# Antibody Fv variants against polyketide cyclase

Target, polyketide cyclase (residues unprefixed): MKINELAPVIASREVEVEASPETIWDIIVAVDSWPDWNSDVKAAFIEGDLAVGTRFSWKAGQLTIRSTVLQMERPHHLVWTGTTTGIKAVHLWQIEKRGEKALVRSEESWEGLLPSILRGTMKRMLSRSIQQTLLYLKREAERRSL

Starting Fv (heavy chain H:, light chain L:, each numbered sequentially): VH: QVQLQESGPGLVKPSETLSLTCTVSGFSISSYNLHWVRQAPGKGLEWLGVIHPDGITDYNTPFTSRLTISVDTSKNQFSLKLSSVTAADTAVYYCARFHVNEAPHWGQGTLVTVSS VL: EIVLTQSPDFQSVTPKEKVTITCRASQSVYSALHWYQQKPDQSPKLLIKHASTLLSGIPSRFSGSGSGTDFTLTINSLEAEDAATYYCQQTLSRTWTFGQGTKLEIK

In silico complex, binder last:
């Protein structure tokens, strides 16, 4: 499954991580623990374990986002939606083993009135947000790496 | 060839500070997570803590007030200091290096006895 | 703190039998659970990482399973050299913990 490739705002970034795909995966799917390693996430709530169809909510800065898992292939591929006022997002994670490292890609598409009007500004915001999340993830995964 | 070797006094008096050094070869200590693990005689493994390449440490909860792990890159060494020891701190102490996609590398271990 | 409880503490086993050791976590560790073997007077040896991934050079008679809170190490057709103490370890949190150990002896 892919992001909405026709969305007015799209960004993709990737990072090499010195951790196994399984370590990286477990950090991503532990939604309740996101605030512990990602200072841009103020709160996160989920009932039970992450699975296809699971709903969860989280707070990125001041925005409350409601998400639903669309696709999940441990430890390589994860897709969920995010909705908040004026924005509908699709988040895609891809984790590939690259020899002794993993390559982690995060992609997002943002659609709605606000992304349609403020494309340039919102693309810069999204690109920075994705990059920062990947750096936090890299740091945490490498600290836990066995 | 990666090697780790613990060194330090084998006997420490109660209430004093236990101090150990791990001397490494075959790798740069500034690039790896470096761990201390201990094992009391006849008991299980107990993780003590880690120092990361950025100098941040994480310590096992019971040891946060007594444990210091530090690095001396010029000597290719990292060390453990455990303050206010009691007989319960008698153990074999291991230093270890962990890294993704590699088997862990352990020192041979050194016994430290806490006794008057 | 995530507490790992192994069962049994001790087991006396006959060669060629199947041996099962369990590890229960006090909270979900997802797949961040690893198994070690330790023989007398030796450093621990990692056998299995991430619940089920066998390390290179480890005999195929060893296997691991489980996720979340309940994990199992299986030795299929035990050999005399497998007499050792076995530990589970979690790395989900920044502060790692080990189980208390399971000692296997040969009858």
């Amino acid at each position: 499954m892919k992001i909405n490739e026709l969305a007015p705002v799209i960004a993709s970034r990737e990072v090499e991580v010195e951790a196994s795909p399984e370590t990286i995966w477990d950090i991503i799917v532990a939604v309740d623990s996101w605030p512990d390693w990602n200072s841009d996430v103020k709160a996160a709530f989920i009932e039970g374990d992450l699975a296809v169809g699971t709903r969860f909510s989280w707070k990125a800065g001041q925005l409350t986002i409601r998400s639903t898992v669309l696709q999940m292939e441990r430890p390589h591929h994860l897709v969920w939606t995010g909705t908040t006022t004026g924005i509908k997002a699709v988040h895609l994670w891809q984790i590939e083993k690259r020899g002794e490292k993993a390559l982690v890609r995060s992609e997002e598409s943002w659609e709605g009135l606000l992304p349609s009007i403020l494309r340039g500004t919102m693309k810069r915001m999204l690109s920075r947000s994705i990059q920062q999340t990947l750096l936090y993830l890299k740091r945490e995964a490498e600290r836990r790496s066995l | 060839q990666v090697q780790l070797q613990e060194s330090g006094p084998g006997l420490v008096k109660p209430s004093e500070t236990l101090s150990l050094t791990c001397t490494v070869s075959g790798f740069s200590i500034s690039s790896y997570n470096l761990h201390w693990v201990r094992q009391a005689p006849g008991k299980g493994l107990e993780w003590l803590g880690v120092i990361h390449p950025d100098g941040i440490t994480d310590y096992n909860t019971p040891f946060t007030s007594r444990l210091t792990i530090s690095v001396d890159t010029s000597k290719n060494q990292f060390s453990l200091k455990l303050s206010s020891v009691t007989a319960a701190d008698t153990a074999v102490y291991y230093c270890a290096r962990f890294h993704v996609n590699e088997a862990p590398h352990w020192g041979q271990g050194t016994l430290v006895t806490v006794s008057s | 703190e995530i507490v790992l409880t192994q069962s049994p503490d001790f087991q006396s086993v006959t060669p060629k039998e199947k041996v099962t050791i369990t590890c229960r976590a006090s909270q979900s560790v997802y797949s961040a659970l690893h198994w070690y073997q330790q023989k007398p007077d030796q450093s621990p040896k990692l056998l299995i990482k991430h619940a089920s991934t066998l390390l290179s050079g480890i005999p195929s008679r060893f296997s691991g399973s489980g996720s979340g809170t309940d994990f199992t190490l299986t030795i299929n057709s035990l050999e005399a050299e497998d007499a050792a103490t076995y530990y589970c370890q979690q790395t989900l949190s920044r502060t790692w913990t080990f189980g208390q150990g399971t000692k296997l002896e040969i009858k």

All structures and outcomes here are computed predictions, not laboratory measurements.

1. L:A32->Q replaces a CDR-L1 alanine that only grazes D26. Predicted binding is improved, and this design becomes the current lead. The glutamine hydrogen-bonds to T23, D26 and the E22 backbone. Its longer, polar side chain probably reaches partners that alanine cannot.

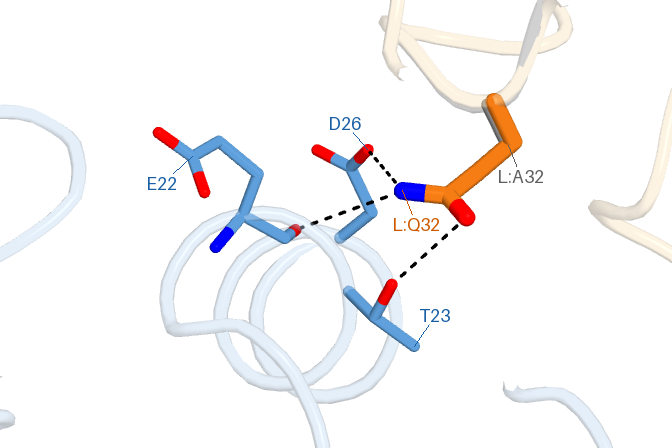
L:A32->Q beside E22, T23 and D26, with the old side chain gray, the new one orange and target residues blue. Only one of the repeated predictions is pictured each time, with dashes for its possible hydrogen bonds; only those that persist from model to model count as bonds in the text.

2. L:H34->I changes a CDR-L1 histidine that rests against L146, the target's last residue. The mutation is expected to hurt badly. No reliable bound structure emerges, so a poor fit of branched isoleucine in the flat ring's place is only a guess.

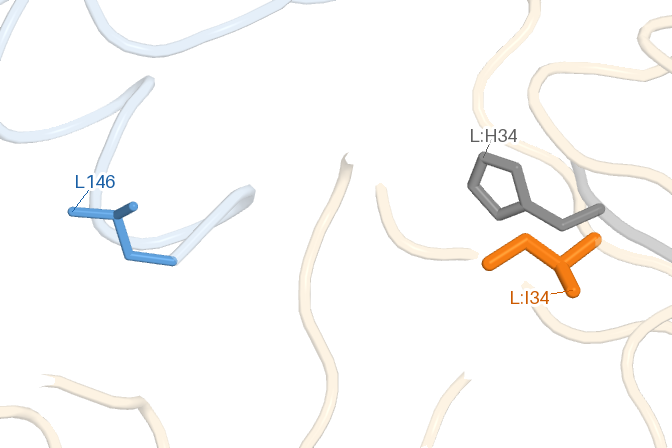
L:H34->I with target residue L146.

3. H:I56->D/H:V100->R puts charges at a CDR-H2 position touching R143 and a CDR-H3 position touching E18 and A19. Predicted binding is greatly reduced. The aspartate forms salt bridges with R139 and R143, and the arginine hydrogen-bonds to the E18 and E100 backbones. However, H:H99 loses E18, L:L46 loses L146 and L:H50 loses S20. These losses may outweigh the gains, though neither mutation can be blamed alone.

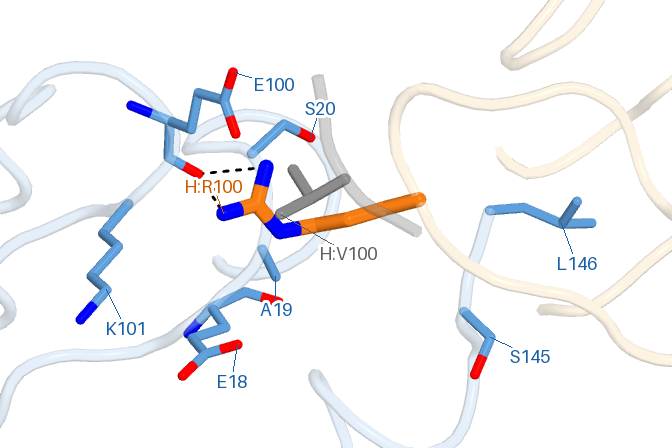
H:V100->R among target residues including E18, A19 and E100.

4. L:Y30->F/L:T91->I alters a CDR-L1 tyrosine lying against D26, V29 and A30, and a CDR-L3 threonine against L146. The pair is expected to hurt severely. Both positions lose a hydroxyl, but the modelled complex is too uncertain to show which change matters.

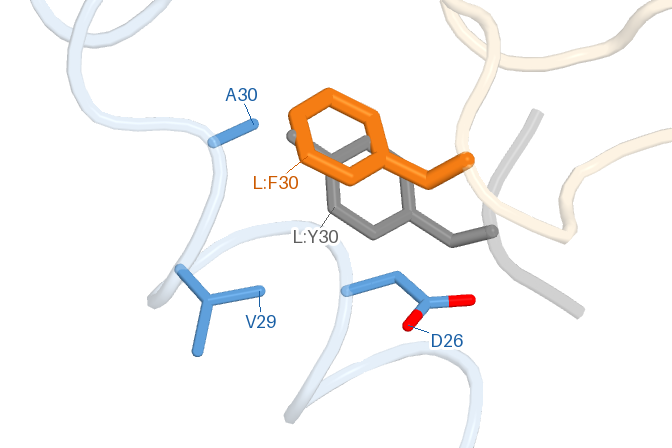
L:Y30->F with target residues D26, V29 and A30.

5. H:I56->V/L:L92->N trims the isoleucine on R143 and replaces a CDR-L3 leucine whose backbone hydrogen-bonds to R144. Predicted binding is greatly improved, and both mutations join the current lead. Both positions keep their contacts, while L:R94 loses a hydrogen bond to the D36 backbone, so the contacts do not explain the gain. Asparagine may suit the charged surroundings better than leucine.

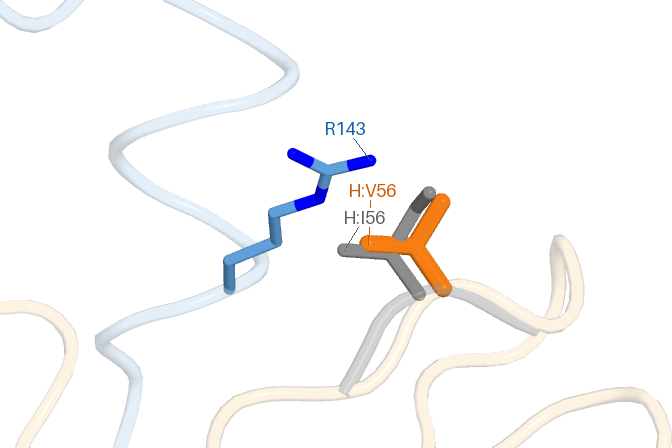
H:I56->V beside target residue R143.

6. H:N101->S shortens a CDR-H3 asparagine that hydrogen-bonds to K97 and the E100 backbone. The mutation is expected to help and is carried forward. Serine only brushes E100 and K101, and L:H50 loses its bond to S20, but H:V100 now reaches E100. The smaller residue may let the loop settle more comfortably.

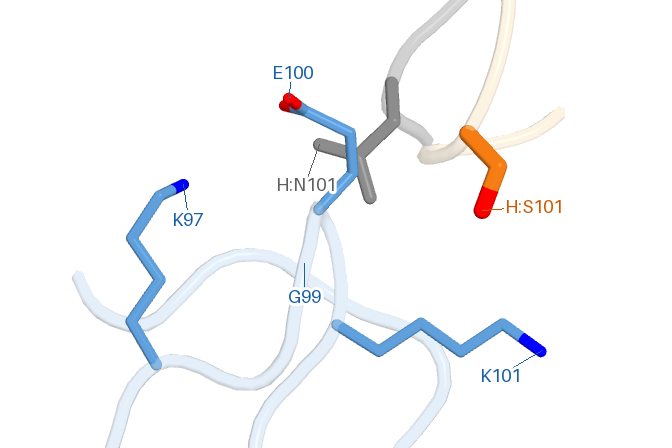
H:N101->S near target residues K97, G99, E100 and K101.

7. L:N92->K/L:R94->K changes the asparagine whose backbone binds R144, along with a nearby CDR-L3 arginine. In the current lead, that arginine forms a salt bridge with E140, again bonds to the D36 backbone, and sits near the like-charged R143. Predicted binding is essentially unchanged, and the pair is not kept. L:K92 hydrogen-bonds to S33 and, through its backbone, to R143, while L:K94 keeps D36 but loses E140. Gains and losses plausibly cancel.

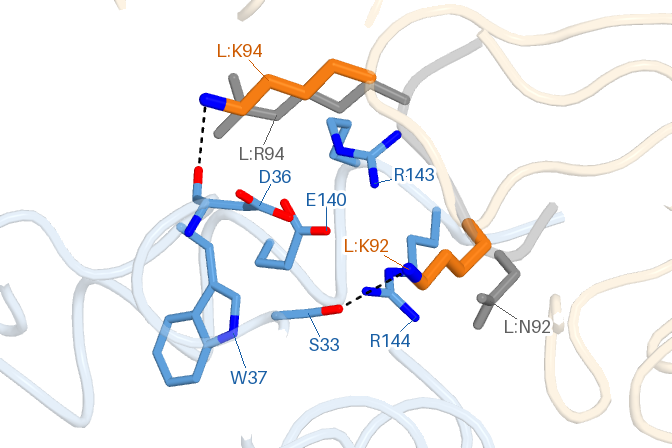
L:N92->K/L:R94->K with target residues including S33, D36, E140, R143 and R144.

8. L:T91->V swaps a hydroxyl for a methyl on the threonine touching L146. Predicted binding is sharply reduced. Valine loses L146 and scarcely meets R143 and R144, while H:D54 and H:V56 let go of R143. Since the side chains are similar in size, threonine's polarity probably helps position the target's tail.

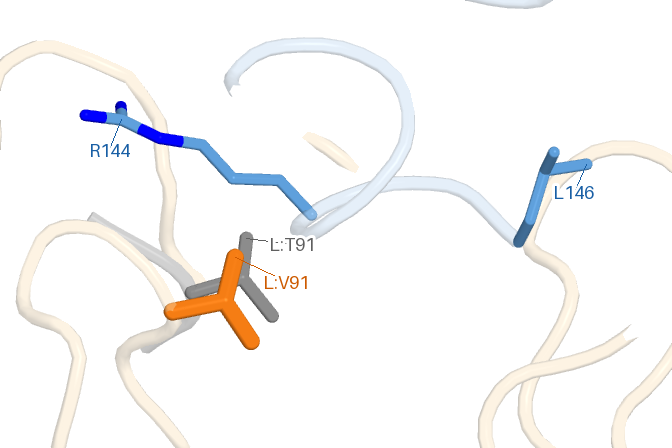
L:T91->V beside target residues R144 and L146.

9. L:W96->F shrinks a CDR-L3 aromatic that lies against R144 and L146. This leaves predicted binding about the same, and the current lead retains tryptophan. Phenylalanine touches the same residues while polar contacts rearrange elsewhere, suggesting that a smaller ring is enough.

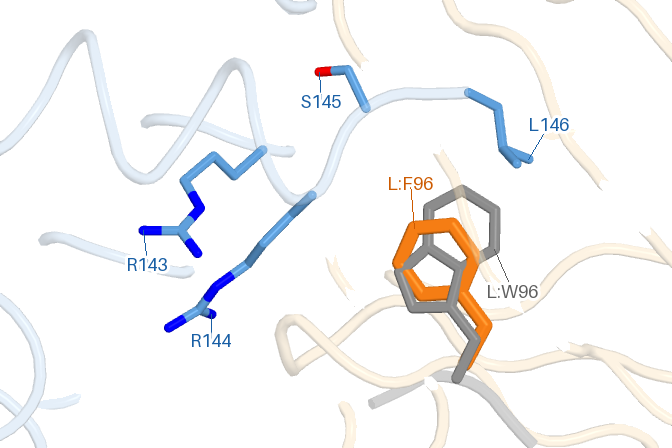
L:W96->F with target residues R143 through L146.

10. H:N33->D/H:V100->L changes a CDR-H1 asparagine bonded to the E142 backbone, and the valine nestled among E18, A19, S20 and E100. Together they are expected to hurt greatly. There is no dependable structure to interpret. Aspartate could be repelled by this acidic stretch, leucine could crowd its site, or both.

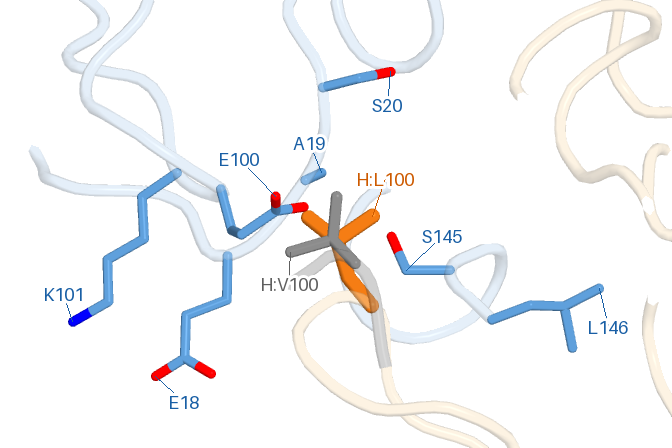
H:V100->L among target residues including E18, A19, S20 and E100.

11. L:R94->F removes the arginine that engages E140 and the D36 backbone. Predicted binding is reduced. The ring leans on R143 but makes neither polar contact, and R143 trades H:D54 and H:V56 for a salt bridge with H:D58. Relieving the repulsion between arginines apparently does not repay these losses.

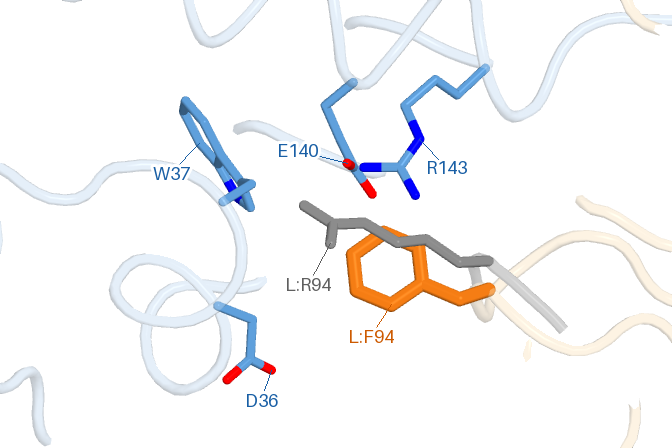
L:R94->F near target residues D36, W37, E140 and R143.

12. L:S31->K lengthens a CDR-L1 serine that hydrogen-bonds to D26 and R74. This design is expected to hurt binding. Lysine makes only glancing contact with either, and CDR-H2 loses contacts with R143. It is probably too long for the serine's bonding geometry, and its charge may sit poorly beside R74.

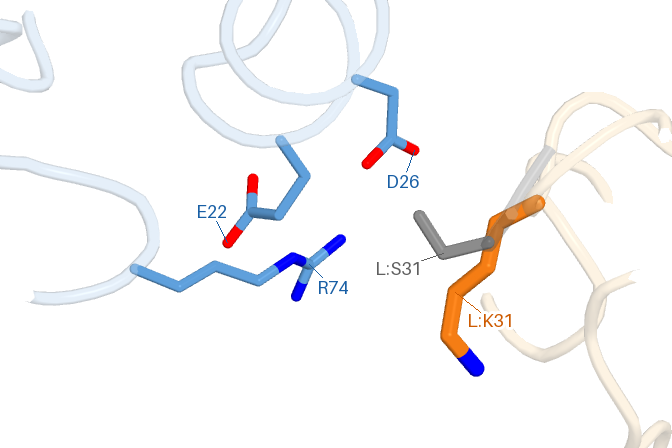
L:S31->K with target residues E22, D26 and R74.

13. H:H99->N replaces the CDR-H3 histidine that hydrogen-bonds to E18. The result is reduced predicted binding. Asparagine hardly reaches E18, likely because it is shorter. New contacts elsewhere, including a backbone hydrogen bond between H:V100 and L146, do not appear to compensate.

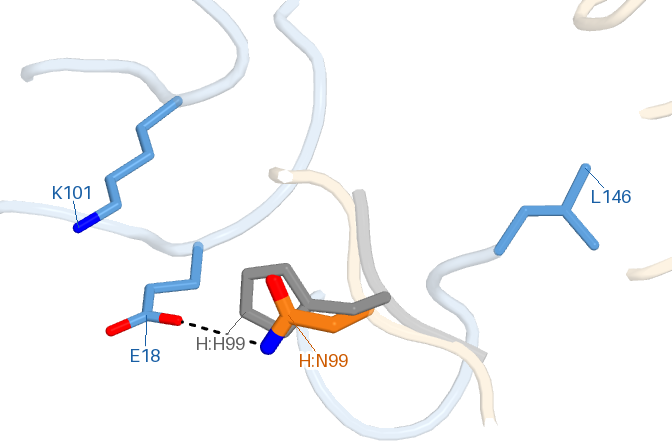
H:H99->N near target residues E18, K101 and L146.

14. L:R94->Y puts a hydroxyl-bearing ring in place of the arginine that binds E140 and D36. Predicted binding is strongly reduced. Like phenylalanine, tyrosine rests on R143 and forfeits the arginine's polar contacts, which probably accounts for some of the cost. The contacts do not show why it fares worse than phenylalanine.

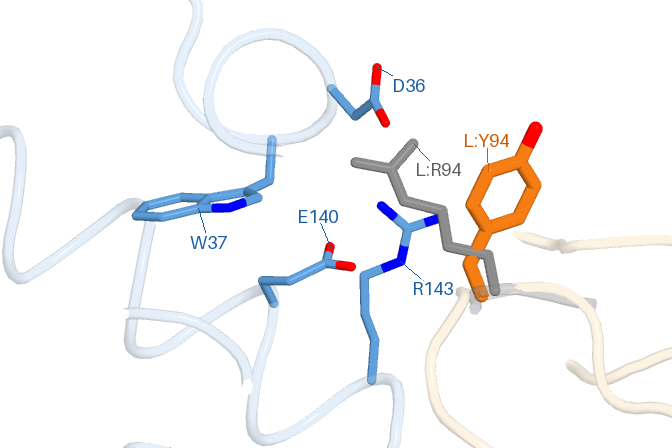
L:R94->Y near target residues D36, W37, E140 and R143.

15. L:N92->L restores the starting leucine where the binder's backbone bonds to R144. The reversal is expected to hurt. That bond survives, but L:W96 no longer touches R144. This isolates a benefit of the asparagine from design 5, perhaps through better seating of R144, and leaves the share of H:V56 unresolved.

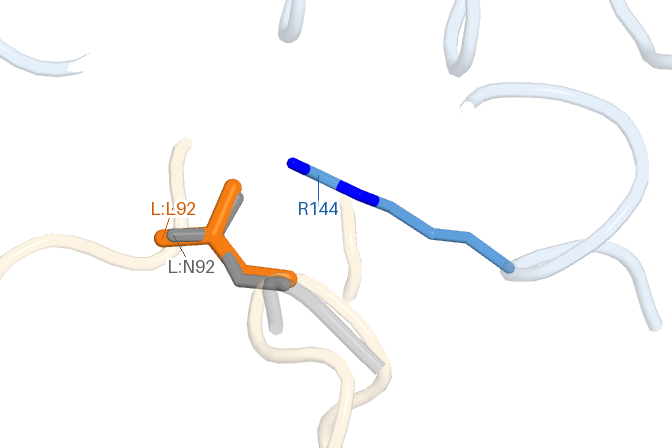
L:N92->L beside target residue R144.

16. L:S31->N substitutes a somewhat larger, neutral side chain for the serine bonded to D26 and R74. Predicted binding is reduced. Asparagine loses those bonds and merely skims E22 and D26. Taken with the lysine result, this suggests that size matters here even without a charge.

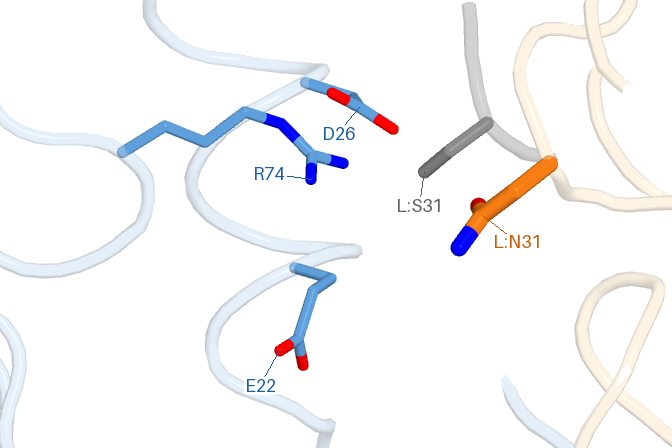
L:S31->N with target residues E22, D26 and R74.

The best overall is design 6, which carries H:I56->V/H:N101->S/L:A32->Q/L:L92->N. Its predicted binding is greatly improved over the start, and its interface is modelled with confidence.

Final sequence: VH: QVQLQESGPGLVKPSETLSLTCTVSGFSISSYNLHWVRQAPGKGLEWLGVIHPDGVTDYNTPFTSRLTISVDTSKNQFSLKLSSVTAADTAVYYCARFHVSEAPHWGQGTLVTVSS VL: EIVLTQSPDFQSVTPKEKVTITCRASQSVYSQLHWYQQKPDQSPKLLIKHASTLLSGIPSRFSGSGSGTDFTLTINSLEAEDAATYYCQQTNSRTWTFGQGTKLEIK

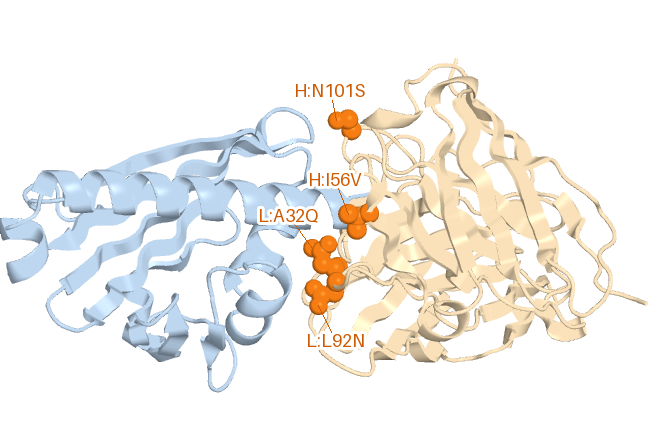
The whole final complex, with the target pale blue, the binder pale orange and side chains that differ from the start as orange spheres.

Along the target's T23 and D26 helix, the predictions favor polar side chains of matched length: a small serine at L:31 and a longer glutamine at L:32. Around L146 they favor histidine at L:34, threonine at L:91 and an aromatic at L:96, either tryptophan or phenylalanine.

Near E140 to R144, they prefer asparagine to leucine at L:92, and a positive residue at L:94, where lysine is tolerated at least alongside L:K92. In CDR-H3 they favor histidine at H:99 to reach E18, and serine over asparagine at H:101. H:N33, H:V56, H:V100 and L:Y30 also line the modelled interface, but they change only in pairs, so their individual requirements remain uncertain.

The predictions argue against aliphatic replacements at L:34 and L:91, aromatics at L:94 and larger residues at L:31. They also caution against adding salt bridges at the expense of existing contacts.